Minibinder design against a Kordiimonas DUF3168 domain-containing protein

This site on the DUF3168 domain-containing protein from Kordiimonas posed a problem of mixed chemistry. Nonpolar side chains on a helix lay among charged ones, next to a loop with exposed backbone groups. A binder had to cover the greasy surface while accommodating the polar atoms that it shielded from water. All structures and binding outcomes described here were computed, not measured.

Target sequence: MTAFYCHRLQEVVFAQLMADEELSARLSGLYDEVPLGASMPYLAMGETNISPAGLKDRQGNVVTFALWVWSDGDGQLECKDLLAAVDRLLSRHKPTVPGCHAGEIILTGAAVTRQYAENGSRYRGRLAYKVQLYEEDAA

Starting binder, 74 residues: SMAWVQFILDLLKKIKNPEIRKRVHKELKKVSYEEKAFEKMDEFAEKYKEELKNPENIDKIAEKLIKLYKELQQ

Each mutant carried substitutions in the binder and was compared with the template, meaning the best design up to that point.

1. Met2Lys with Tyr33Phe gave a large predicted loss. Met2, on the binder's first helix, had rested against target Gln10, Glu11, Phe14 and Asp32, whereas lysine found no stable partner. In a binder loop, Phe33 kept the tyrosine's contact with target Ala15 and added Val12. Either the new charge or the missing hydroxyl may have been costly.

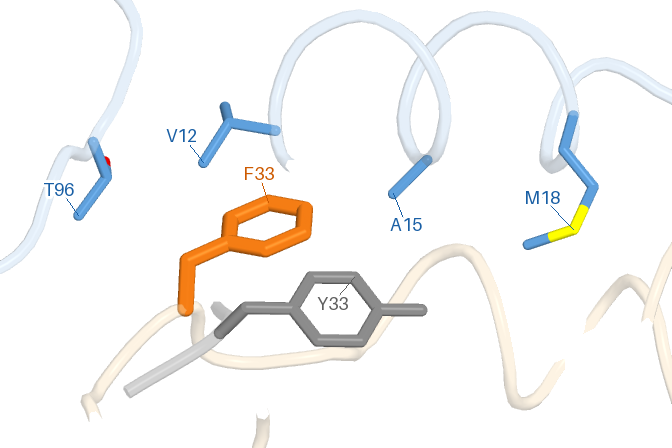
Tyr33Phe near target Val12 and Ala15, with the old side chain in gray, the new one in orange and target residues in blue. Throughout, dashed lines are the polar contacts of just the one model drawn; a bond that most other predictions lack is treated as absent in the text.

2. The mutant with Leu9Val and Phe38Leu was inferior by the score. Val9, in the first helix, touched target Met18 and Leu30 instead of Ser24 and Gly29. In the third helix, Leu38 retained target Arg8 and Pro98 but lost Glu11 and Val12, suggesting that it covered this patch less well than a flat ring.

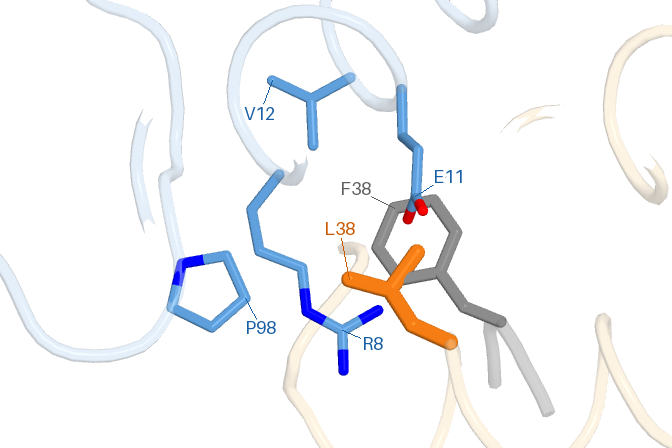
Phe38Leu with target Arg8, Glu11, Val12 and Pro98.

3. Met2Arg and Glu35Tyr were predicted to impair binding severely. Arg2 formed a salt bridge with target Glu11 but gave up the methionine's other contacts. Tyr35, in the third helix, merely leaned on target Arg8, where glutamate had paired with its charge. Binder Trp4 also lost its hydrogen bond to Glu11, so the new salt bridge apparently came at too high a price.

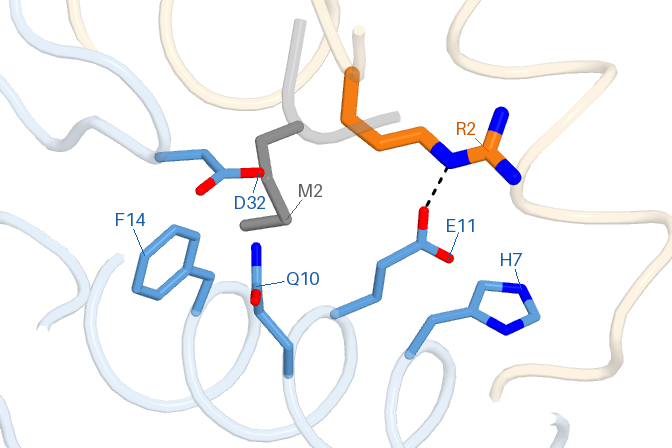
Max-length wording aside, Met2Arg is shown with target Gln10, Glu11, Phe14 and Asp32.

4. With Leu12Phe and Phe38Tyr, the design was much less likely to bind, by the model. Leu12, in the first helix, had only grazed the target, and phenylalanine settled against its Ser24. Tyr38 kept all the target partners of Phe38. The contacts did not explain the drop, although crowding or a buried hydroxyl was possible.

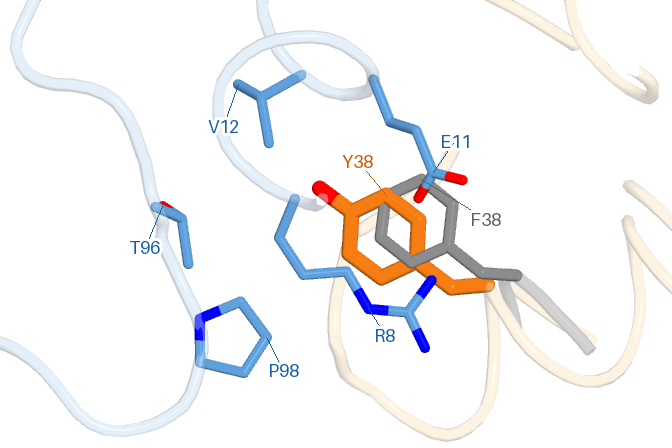
Phe38Tyr among target Arg8, Glu11, Val12 and Pro98.

5. Met2Gly plus Ala3Glu left predicted binding about the same, and the template was retained. Glycine gave up the methionine's packing and only brushed target Glu11, while position 3 had no lasting target contact in either form. Met2 therefore seemed dispensable, unless Glu3 compensated indirectly.

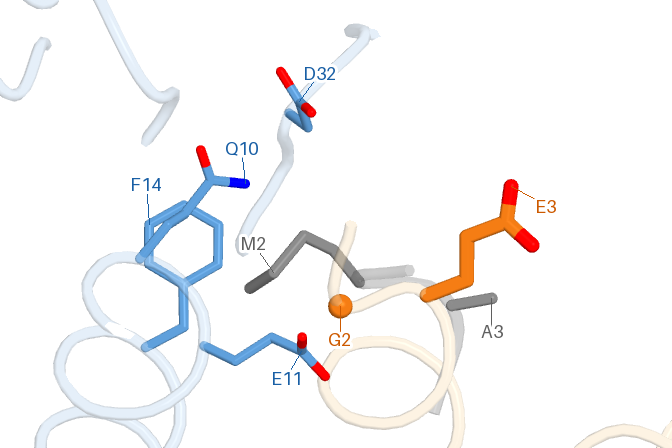
Met2Gly and Ala3Glu beside target Gln10, Glu11, Phe14 and Asp32.

6. Val5Glu with Leu9Val was far inferior by the score. Val5, in the first helix, had sat on target Phe14 and Met18. Glutamate put a carboxylate on that nonpolar surface and close to target Glu11, probably incurring both desolvation and repulsion. Val9 again shifted toward target Met18 and Leu30 and may have shared the blame.

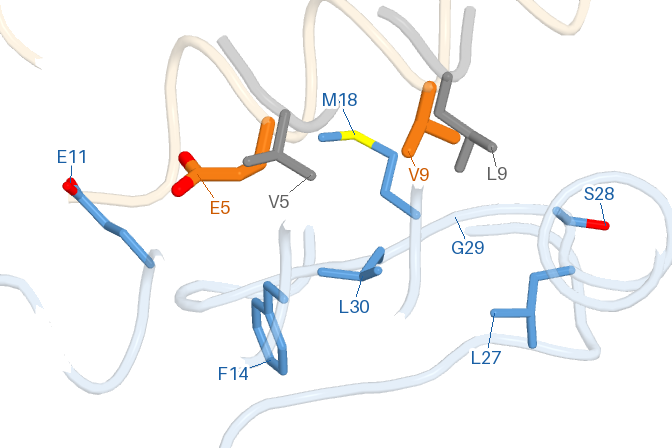
Leu9Val and Val5Glu with target Glu11, Phe14, Met18, Gly29 and Leu30.

7. A predicted loss followed Val5Tyr and His25Asn. Tyr5 hydrogen-bonded to target Gln10 but left Met18, and binder Met2 lost most of its packing, as though displaced by the ring. In the second helix, Asn25 stayed against target Glu21 but lacked the histidine's hydrogen bond to the backbone of Ala19.

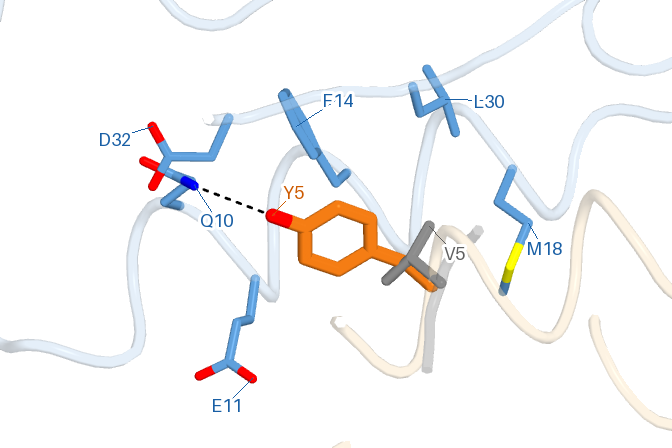
Val5Tyr with target Gln10, Glu11, Phe14, Met18 and Leu30.

8. Met2Phe and Leu9Met were predicted to improve binding, and this mutant became the template. Phe2 kept target Phe14 and Asp32, exchanging Gln10 and Glu11 for the more hydrophobic Tyr31 and Met45. The flexible Met9 added target Met18, Leu27 and Leu30 to the leucine's contacts. Binder Gln6 moved its hydrogen bond from the backbone of target Leu30 to that of Asp32. Broader nonpolar burial was a plausible cause, though neither substitution was tested alone.

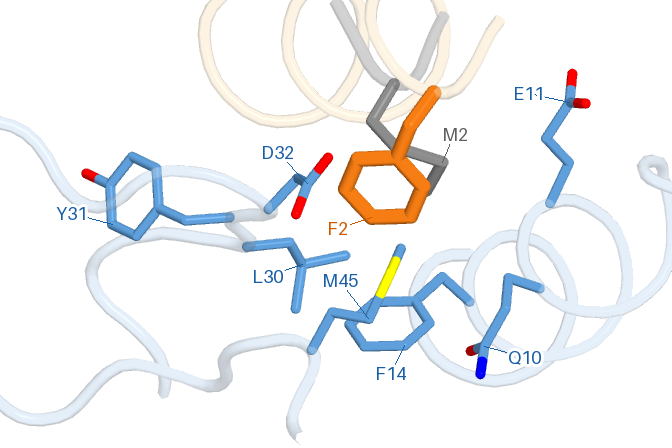
Met2Phe with target Phe14, Tyr31, Asp32 and Met45.

9. Leu12Lys with Tyr33His made binding much less likely in the model. Leu12 had come to rest on target Met18, and lysine replaced that packing with hydrogen bonds to the Met18 backbone and Ser24. His33 touched target Val12 instead of Ala15. The new bonds may not have repaid the cost of partly burying a charge, and binder Gln6 and His25 lost their bonds to target backbone.

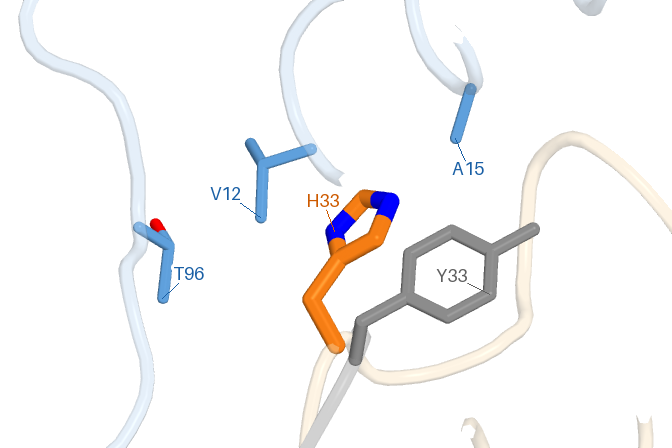
Tyr33His near target Val12 and Ala15.

10. The predicted loss from Trp4Phe and Lys29Glu was large. Trp4, in the first helix, had donated a hydrogen bond to target Glu11. Phenylalanine, lacking the ring NH, could not, and it scarcely reached the target. Glu29, in the second helix, largely withdrew from target Ala19 and brought negative charge to an already acidic area.

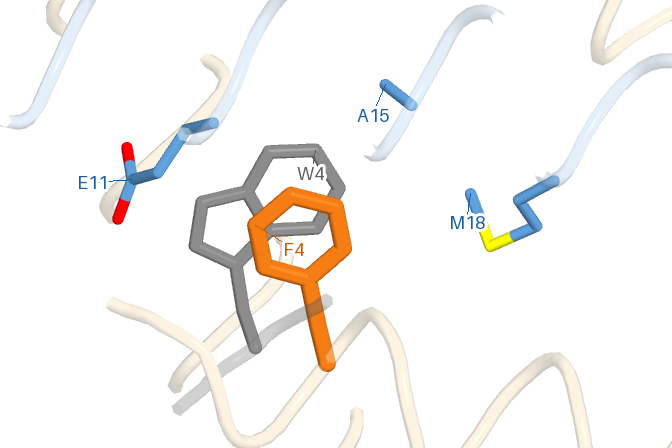
Trp4Phe with target Glu11, Ala15 and Met18.

11. Gln6Leu and Lys13Arg produced a markedly inferior mutant by the score. Leu6 lay against target Tyr31 but could not hydrogen-bond to the Asp32 backbone. Lys13, in the first helix, had bonded to the backbone of target Ser24, Ala25 and Leu27, while arginine only skimmed Ser28 and Gly29. Losing the Gln6 bond or accommodating the bulky guanidinium could have been responsible.

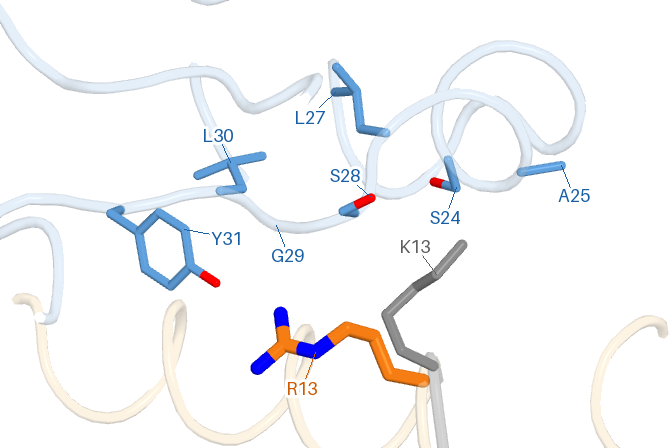
Lys13Arg near target Ser24, Ala25, Leu27, Ser28 and Gly29.

12. Val5His with Lys22Tyr was predicted to weaken binding greatly. His5 remained on target Phe14 and Met18, but binder Phe2 came away from target Phe14, Tyr31 and Asp32. As with tyrosine, a ring at position 5 seemed to crowd its neighbour. Position 22, in the second helix, hardly met target Glu21 before or after.

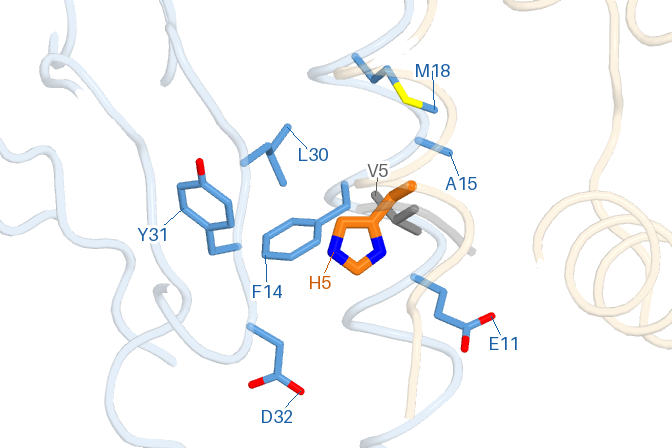
Val5His with target Phe14, Met18, Leu30, Tyr31 and Asp32.

13. Leu28Phe and Phe38Met brought a steep predicted loss. Phe28, in the second helix, added target Met18 to the leucine's contact with Ala19, while Met38 lost target Val12, as Leu38 had. Binder Phe2 left target Met45 and the Gln6 backbone bond disappeared, so the substitutions may have disturbed the seating of the first helix.

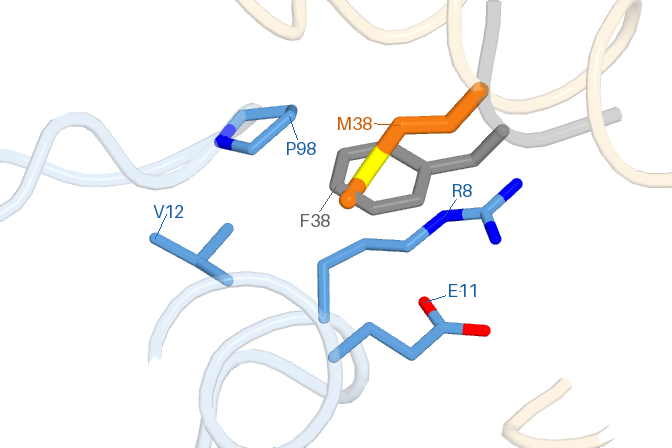
Phe38Met with target Arg8, Glu11, Val12 and Pro98.

14. Lys13Val with Glu34Asp was superior by the score and was carried forward as the template. Valine surrendered the lysine's backbone hydrogen bonds and simply rested on target Ser28. Loop position 34 stayed at the fringe of target Pro98, and binder His25 gained packing against target Ala19. The contacts offered no clear explanation, but the lysine's bonds were evidently not essential.

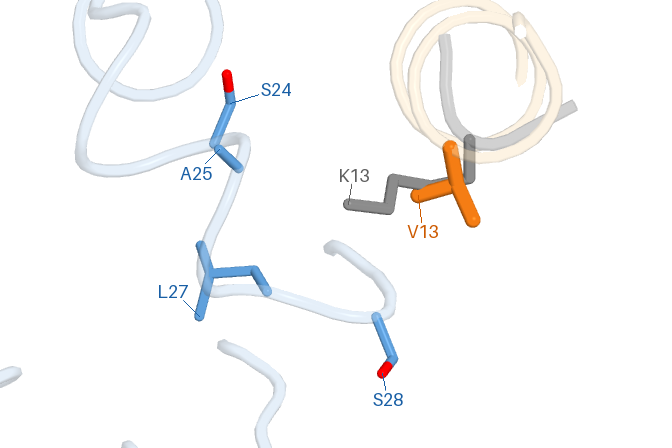
Lys13Val beside target Ser24, Ala25, Leu27 and Ser28.

15. By the model, Phe2Gln with Gln6Glu was less likely to bind. Gln2 hydrogen-bonded to target Gln10 but lost Glu11, Tyr31 and Met45, probably a poor trade for aromatic packing. Glu6 preserved the glutamine's contacts, although it placed an acid near target Asp32.

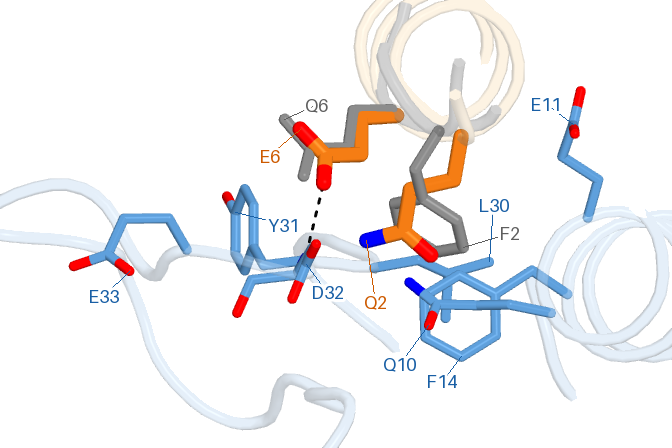
Phe2Gln and Gln6Glu with target Gln10, Phe14, Tyr31 and Asp32.

16. Ile8Tyr and Lys22Arg were predicted to impair binding sharply. Tyr8, in the first helix, touched target Met18 just as isoleucine had, and position 22 remained peripheral. Binder Gln6 lost its bond to the target Asp32 backbone, perhaps because the larger ring shifted the helix, but the direct contacts explained little.

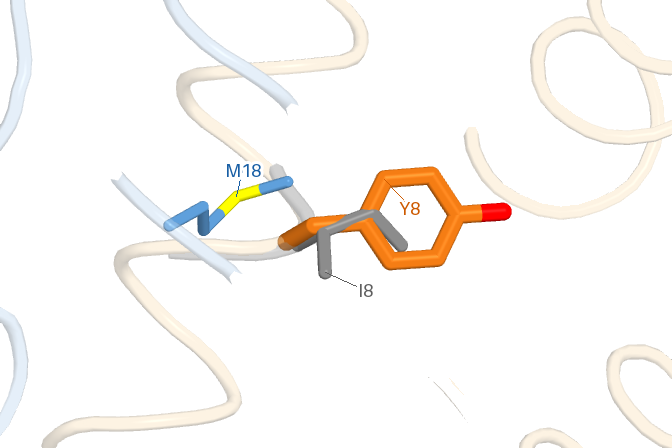
Ile8Tyr against target Met18.

17. Ser1Asp with Val5Ile made no appreciable difference to the prediction and was not adopted. Asp1, at the binder's amino terminus, made a backbone hydrogen bond with target Glu11, which serine had only grazed. Ile5 kept the valine's contacts and added target Leu30, suggesting room for a slightly larger aliphatic group.

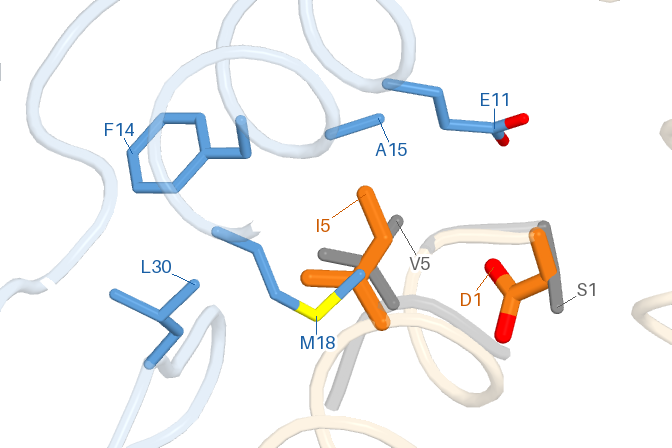
Val5Ile and Ser1Asp with target Glu11, Phe14, Met18 and Leu30.

The best design overall was mutant 14, which carried Met2Phe, Leu9Met, Lys13Val and Glu34Asp. It was superior to the starting binder by the score, and its interface was predicted with confidence.

Final binder: SFAWVQFIMDLLVKIKNPEIRKRVHKELKKVSYDEKAFEKMDEFAEKYKEELKNPENIDKIAEKLIKLYKELQQ

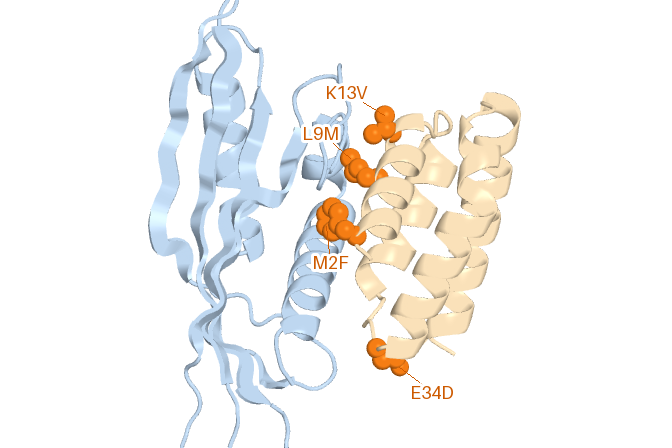
The final complex, with the target in pale blue, the binder in pale orange and the side chains that differ from the start as orange spheres.

The predictions favored a largely nonpolar first helix laid over target Phe14, Met18 and the adjoining loop. This meant phenylalanine at binder position 2 reaching target Tyr31 and Met45, valine or isoleucine at 5, flexible methionine at 9, and aliphatic Ile8, Leu12 and Val13. Binder Leu28 and Tyr33 covered target Ala19 and Ala15, and Phe38 spanned target Arg8, Glu11, Val12 and Pro98. The favored polar links ran from binder Trp4 to target Glu11, from Gln6 and His25 to target backbone, and from Glu35 to target Arg8.

Because substitutions came in pairs, preferences at single positions remained inferences. Within that limit, the predictions argued against positive charge at binder positions 2 and 12, an acid at 5, rings at 5, 8, 12 and 28, and replacing Phe38. They also disfavored trading nonpolar packing for an extra hydrogen bond or salt bridge.